The target is a bacterial polymerase beta nucleotidyltransferase domain-containing protein: MQRLLTENIDRIRALCISYNVKSLFAFGSVCTDRFNEESDVDLLISFNPMEYGEYADTYFELAEKFENLLHRPVDLVTDKSLSNPYFIESINQTKTLIYGA

The starting binder is a 122-residue nanobody: QVQLVETGGGLVQPGGSLRLSCTASGYTSGILSENWVRQAPGKGLEWLSGIILRRGKTYYVDSVKGRFTISRDNAKNTLYLQMNSLQPDDTAVYFCARVDDGPDDGDVRLYWGQGTQVTVSS

This is the structural model for those sequences.
């Protein structure tokens, strides 16, 4: 796991708890030696159940908090948006658990 | 600047009870959550219960659900953890932790108390 994530791990987990996150994984270049200062941070997220209408605010607020914390663009991908089998396989090859079970 | 002070730890026999308190002082706006976190010997941090203020919800991990109860006294600015049916594997240092939105936009602040030891042994 890249130093960017490990240096901020306590705050990342604290945000997850505060924003109703069930699980958070890193994937893509941030989990590999190809990660550099031009790379985005790819995160796979799942939320605990929320009331209708709360989801969008929670998603966008948390995405903004992660970007500000990490000083990088963050691509926050949800389980429900995954449909491309090649993309799913790529995630599974690189993903690393950050928070949850 | 926020300061958190835990009290209420100690030595207790299996099946016993303790009540932990965490008194906060300093500025209190922007709170996202208030939490109890424990660290057993040789283990990592376990975020075991909290009040998520932005949603008005509480949470417990499965291992403490039904035995531990989190509560807050707003007048005293104090967070509590009532711990019942304590078992030896509940032995840990217990910290309160507060997650604030911070004074600057996007500057999450994580505050910790110094911890209080809970030891459960026969």

The target site comprises helical residues Asp10, Arg11, Ala14, Leu15, Ile17, Ser18, Tyr19, Glu54, Asp57, Thr58, Glu61, Lys65, Asn68 and Leu69, with loop residues Asn20, Pro49, Met50 and Glu51. Numbering is sequential along each chain and follows no antibody scheme. All structures and binding outcomes are computed rather than measured. Each step modifies the incumbent, the best design so far.

Following p.Ser33Thr + p.Tyr59Phe, the target is predicted to be bound less well than by the starting design, which is retained. Originally, CDR1 Ser33 hydrogen-bonds to target Ser18, and CDR2 Tyr59 rests against target Ile17. The variant gains a methyl group and loses a hydroxyl, but cannot be placed reliably, so contacts do not explain the loss.

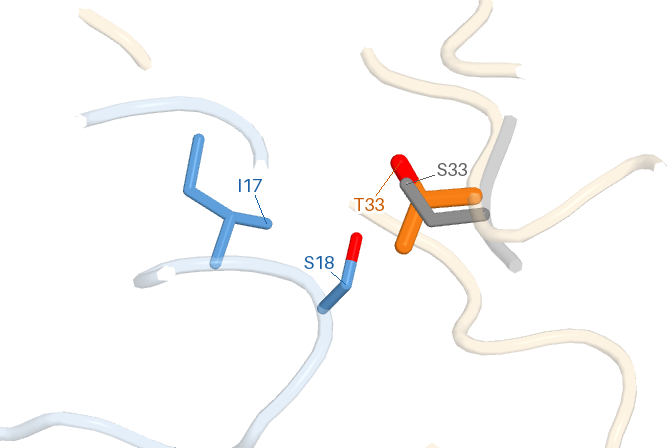
The p.Ser33Thr substitution beside target Ile17 and Ser18, with the old side chain gray, the new one orange and target residues blue. Throughout, dashed lines are the polar contacts of just the one model drawn; the discussion ignores those that don't recur across predictions.

If p.Lys57Arg goes ahead, the incumbent is expected to be outperformed. CDR2 Lys57 has no stable partner, whereas arginine forms a salt bridge with target Glu54. Both are cationic, so the gain may reflect reach or shape more than charge. Arg57 is kept.

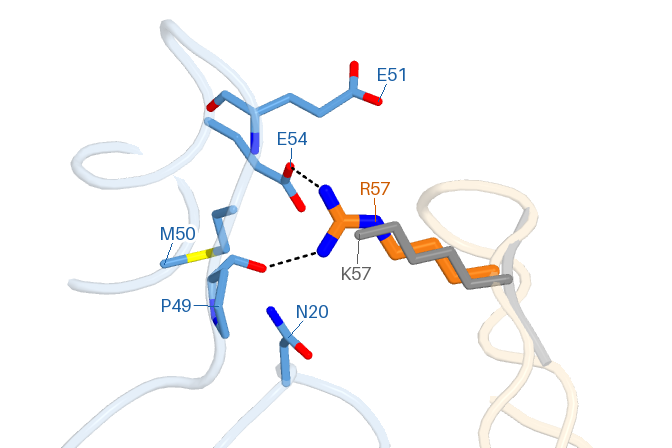
The p.Lys57Arg substitution with target Asn20, Met50, Glu51 and Glu54.

Put simply, p.Leu110Asn makes the modelled binder stick far less tightly, and it is discarded. CDR3 Leu110 lies against target Asp10 and Ala14; the variant has no dependable binding geometry. A polar amide is probably a poor cover for the alanine methyl group.

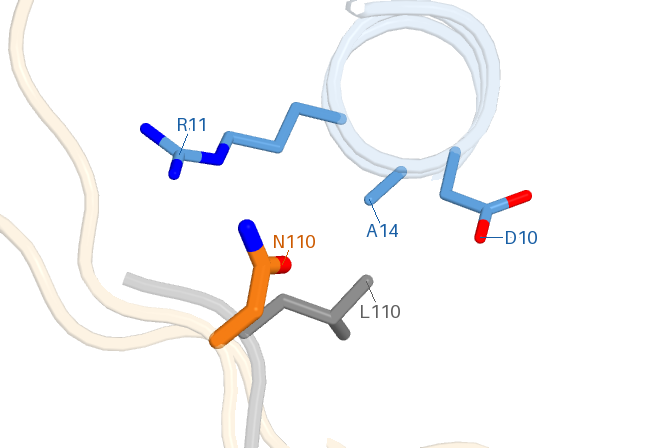
The p.Leu110Asn variant laid onto the earlier pose, with target Asp10, Arg11 and Ala14.

It is p.Leu53Trp + p.Arg57Lys + p.Asp101Glu that is evaluated next, and the predicted result is a looser binder. In the incumbent, Leu53 makes no lasting contact, while Arg57 and Asp101 pair with target Glu54 and Lys65, respectively. Undoing the arginine substitution plausibly contributes, but the variant's placement is uncertain and the effects cannot be separated. None is kept.

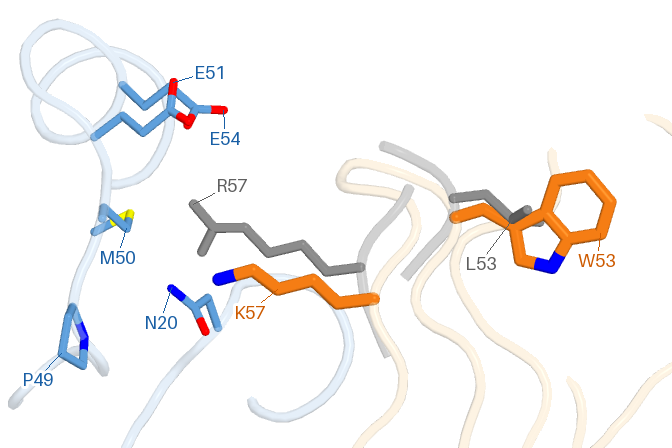
The p.Arg57Lys + p.Leu53Trp substitutions with target Asn20, Met50 and Glu54.

What p.Ile52Leu does to predicted binding is strengthen it. CDR2 Ile52 touches target Ser18; leucine, branching farther from the backbone, also reaches Tyr19. The binder shifts: its Leu32 meets the same pair, its Asn35 replaces Trp47 against target Ile17, and its Arg54 and Arg57 leave target Tyr19 and Glu54. The gain may belong to this whole rearrangement. Leu52 is carried forward.

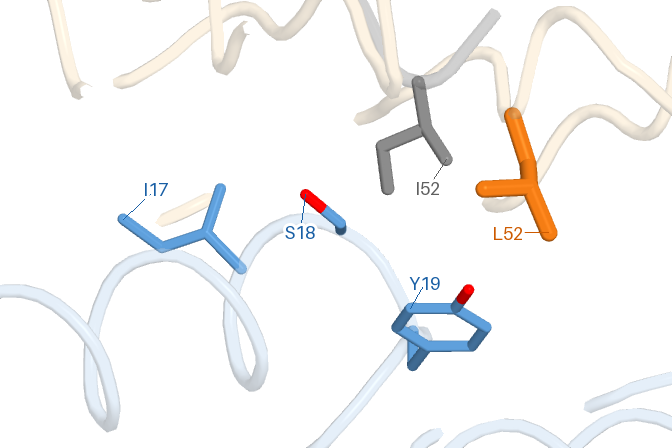
The p.Ile52Leu substitution with target Ile17, Ser18 and Tyr19.

Following p.Tyr59Trp + p.Leu110Val, computed binding is far worse, and the incumbent stands. Binder Tyr59 now contacts target Asn20 and Met50 and hydrogen-bonds to Thr58. Tryptophan, in a shifted pose, keeps Asn20 but trades the others for packing and a backbone hydrogen bond at Ile17. Binder Leu110 rests on target Ile17, whereas the shorter valine only grazes Ala14. Either added bulk or lost reach could be responsible.

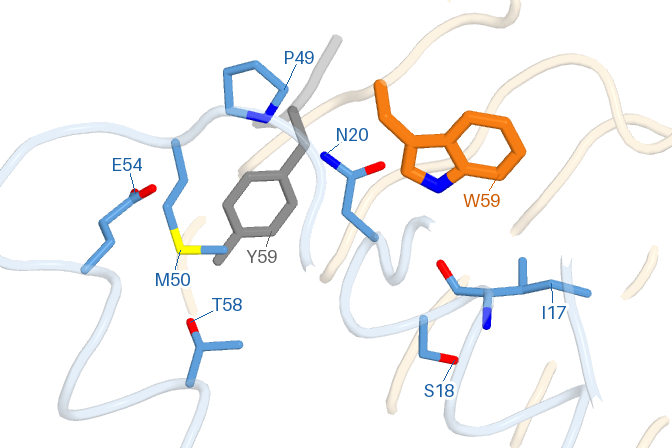
The p.Tyr59Trp substitution with target Ile17, Asn20, Met50 and Thr58.

If p.Asp101Glu + p.Val108Ile is applied, the incumbent is predicted to be surpassed. In CDR3, the longer glutamate preserves the salt bridge to target Lys65 and adds packing against it. Binder Val108 touches target Arg11 and Leu15, isoleucine here only Arg11. The lysine contact is a plausible source of the gain, though neither substitution is isolated. Both are kept.

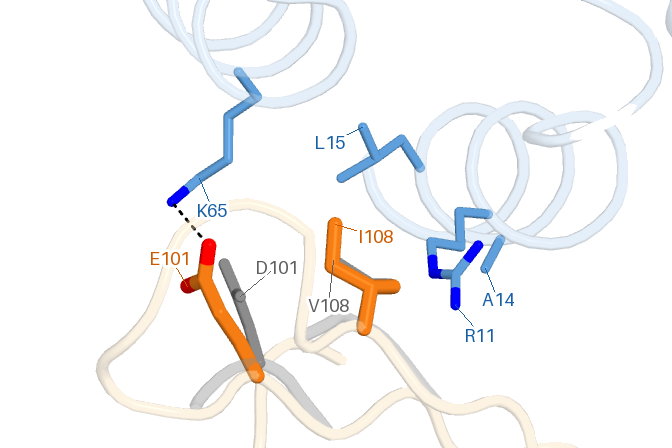
The p.Asp101Glu + p.Val108Ile substitutions with target Arg11, Leu15 and Lys65.

Put simply, p.Leu53Arg + p.Arg54Ile + p.Val99Ile makes the binder stick more tightly in the prediction, and all three are adopted. As the pose shifts, previously unengaged binder position 53 hydrogen-bonds to target Tyr19 and takes over the Glu61 salt bridge from binder Arg54, despite approaching the like-charged target Lys65. Binder Ile54 settles against target Tyr19 and Thr58, while binder Ile99 adds target Ile17 to valine's Ala14 contact. Moving the charge apparently frees its former position for nonpolar packing.

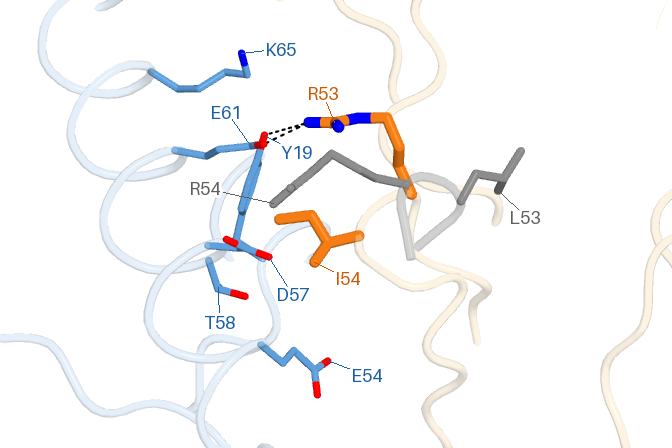
The p.Leu53Arg + p.Arg54Ile substitutions with target Tyr19, Thr58, Glu61 and Lys65, the old binder laid onto the new pose.

It is p.Ile108Trp that is assessed now, and the modelled binder is looser than the incumbent. Binder Ile108 contacts target Arg11 and Leu15, its backbone hydrogen-bonding to Arg11. Tryptophan loses that bond while extending to target Lys65 and Leu69. Elsewhere, binder Arg53 loses its hydrogen bond to target Tyr19, and binder Arg55 its salt bridge to target Asp57, suggesting that the large ring unsettles CDR2. Ile108 stays.

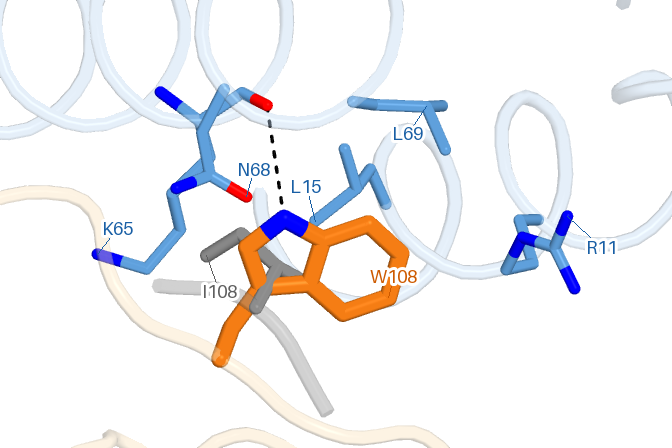
The p.Ile108Trp substitution with target Arg11, Leu15, Lys65 and Leu69, the old binder laid onto the new pose.

What p.Tyr59Trp alone does to computed binding is weaken it greatly, so it is dropped. The binder's tyrosine lies on target Ile17, tryptophan on Asn20 instead. Binder Arg57 loses its packing against target Asn20 and Met50, and binder Arg53 its bond to target Tyr19. The indole seems too bulky here, which may also account for part of the earlier paired loss.

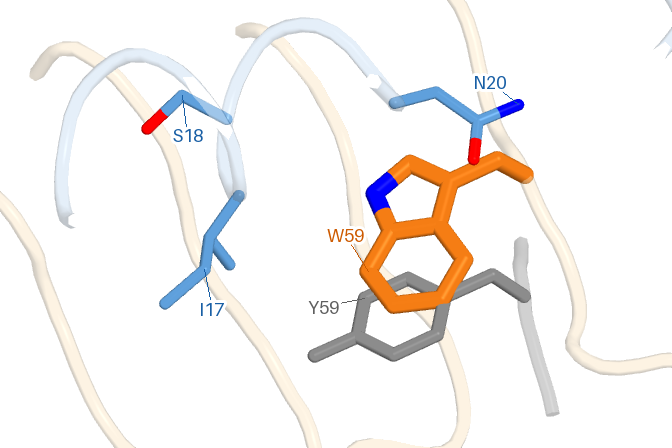
The p.Tyr59Trp substitution with target Ile17, Ser18 and Asn20.

Following p.Arg57Ile, the target is expected to be bound about as well as by the incumbent, which remains. Binder Arg57 contacts target Asn20 and Met50 and pairs with Glu54; isoleucine lies against Met50 and Glu54, while binder Ile54 gains target Asp57. Packing apparently compensates for the salt bridge.

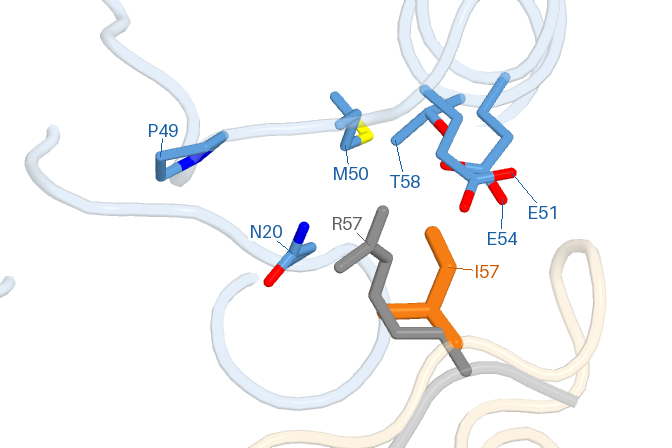
The p.Arg57Ile substitution with target Asn20, Met50 and Glu54.

If p.Arg55Leu + p.Tyr59Val goes ahead, the incumbent is outperformed in the prediction, and the pair is adopted. Binder position 55 keeps its contact with target Glu54 but exchanges a salt bridge with Asp57 for packing against Asn20. Binder position 59 leaves target Ile17 and merely brushes Asn20. Meanwhile, binder Ile54 gains target Asp57 and Glu61, and binder Arg57 moves from target Asn20 and Met50 to Glu51. Together, the smaller side chains may let CDR2 seat better.

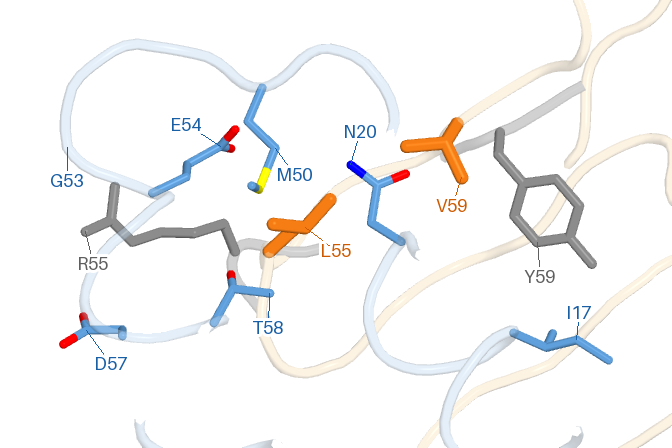
The p.Arg55Leu + p.Tyr59Val substitutions with target Ile17, Asn20, Glu54 and Asp57.

Put simply, p.Ile54His is predicted to loosen the binder's hold. Isoleucine lies across target Tyr19, Asp57, Thr58 and Glu61. Histidine retains Tyr19 and Thr58, hydrogen-bonding to the latter and to the Ser18 backbone, but binder Arg53 loses its bonds to target Tyr19 and Glu61. The new polar contacts seem not to repay these losses, and Ile54 stays.

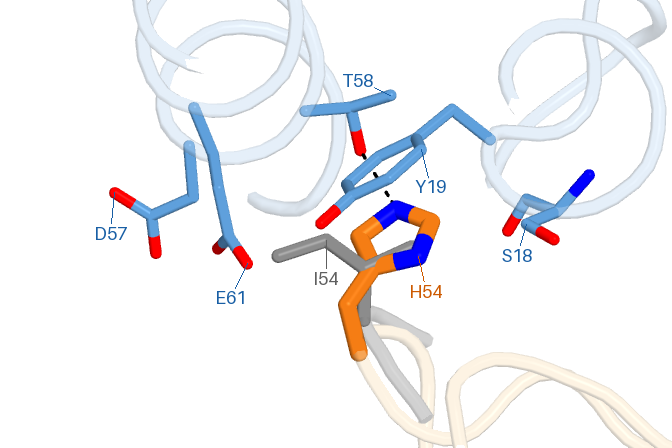
The p.Ile54His substitution with target Ser18, Tyr19, Thr58 and Glu61.

It is p.Arg57Asn + p.Ile108Gln that is examined next, and the computed binder is far looser. The incumbent's Arg57 pairs with target Glu51 and Glu54, and its Ile108 covers target Arg11 and Leu15. Neutral amides probably replace neither charge nor nonpolar surface, though no reliable complex emerges to show this. Both are discarded.

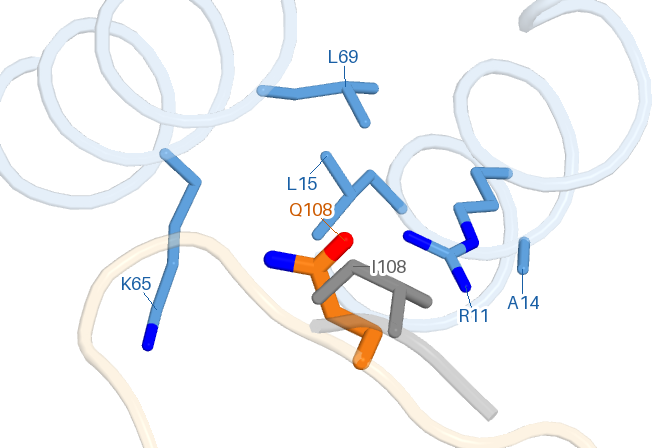
The p.Ile108Gln substitution with target Arg11, Ala14 and Leu15.

What p.Ile54Pro + p.Leu55Arg does to predicted binding is weaken it sharply, leaving the incumbent in place. Proline keeps target Asp57 and Thr58 but gives up Tyr19 and Glu61, and binder Arg53 loses its bond to target Tyr19. Binder Arg55 leaves target Asn20, regains the Asp57 salt bridge and hydrogen-bonds to the Gly53 backbone. Proline's constrained backbone may distort the loop, but its effect is not isolated.

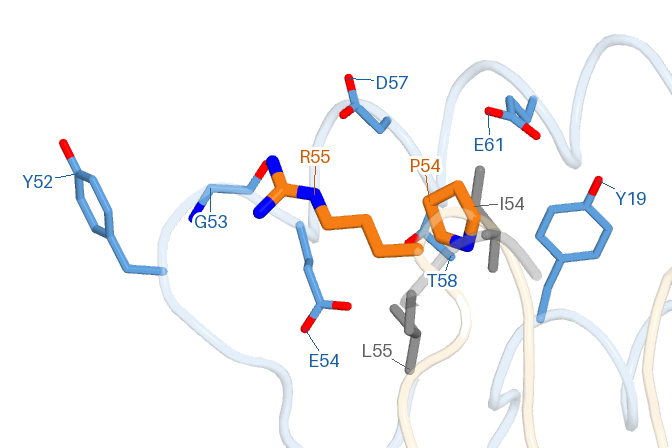
The p.Ile54Pro + p.Leu55Arg substitutions with target Tyr19, Gly53, Asp57 and Thr58.

Following p.Leu52Gln + p.Arg57Thr, modelled binding is much worse, and neither is kept. Glutamine preserves leucine's contacts with target Ser18 and Asn20 and adds a hydrogen bond to the Ile17 backbone. Threonine loses arginine's salt bridges to target Glu51 and Glu54 without finding another partner. That loss, the cost of burying an amide, or both could explain the outcome.

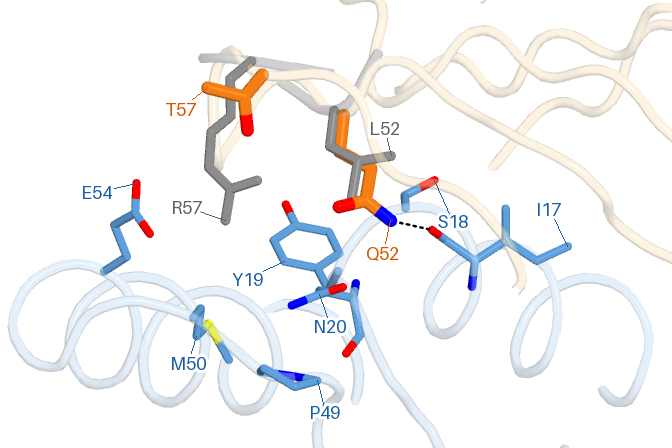
The p.Leu52Gln + p.Arg57Thr substitutions with target Ile17, Ser18, Asn20 and Glu54.

The best design overall carries p.Ile52Leu + p.Leu53Arg + p.Arg54Ile + p.Arg55Leu + p.Lys57Arg + p.Tyr59Val + p.Val99Ile + p.Asp101Glu + p.Val108Ile. It has a confidently modelled interface and is predicted to bind far better than the starting nanobody.

Its sequence is: QVQLVETGGGLVQPGGSLRLSCTASGYTSGILSENWVRQAPGKGLEWLSGILRILGRTVYVDSVKGRFTISRDNAKNTLYLQMNSLQPDDTAVYFCARIDEGPDDGDIRLYWGQGTQVTVSS

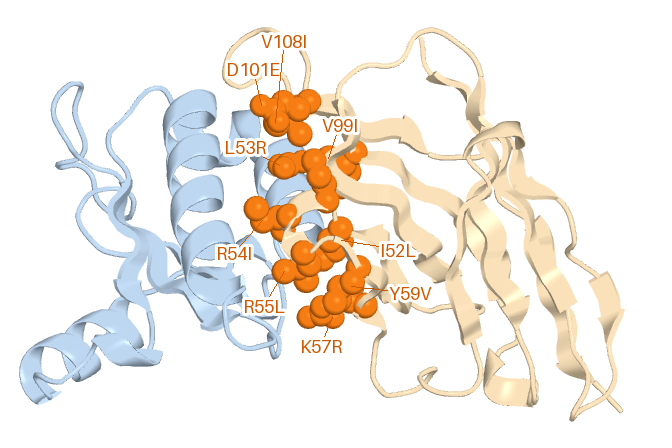
The final complex, with the target pale blue, the binder pale orange and side chains that differ from the start as orange spheres.

Against this target, the predictions favor medium-sized aliphatic side chains flanked by well-placed charges. In CDR2, Leu52, Ile54 and Leu55 cover the target surface around Ser18, Tyr19, Asn20 and Thr58, while binder Arg53 engages target Tyr19 and Glu61. Binder position 57 suits arginine facing target Glu51 and Glu54, although isoleucine does about as well in the one background tested. In CDR3, Ile99, Ile108 and Leu110 cover the target helix around Ala14, and binder Glu101 pairs with target Lys65. CDR1 Ser33 keeps its hydrogen bond to target Ser18. Several of these preferences rest on combined substitutions.

The predictions most clearly disfavor tryptophan at binder positions 59 and 108, histidine at 54 and asparagine at 110. Combined steps also caution against proline at 54, glutamine at 52 or 108, and short polar residues at 57. Extra bulk or a new hydrogen bond is best avoided where it costs the binder's Arg53 its hold on the target.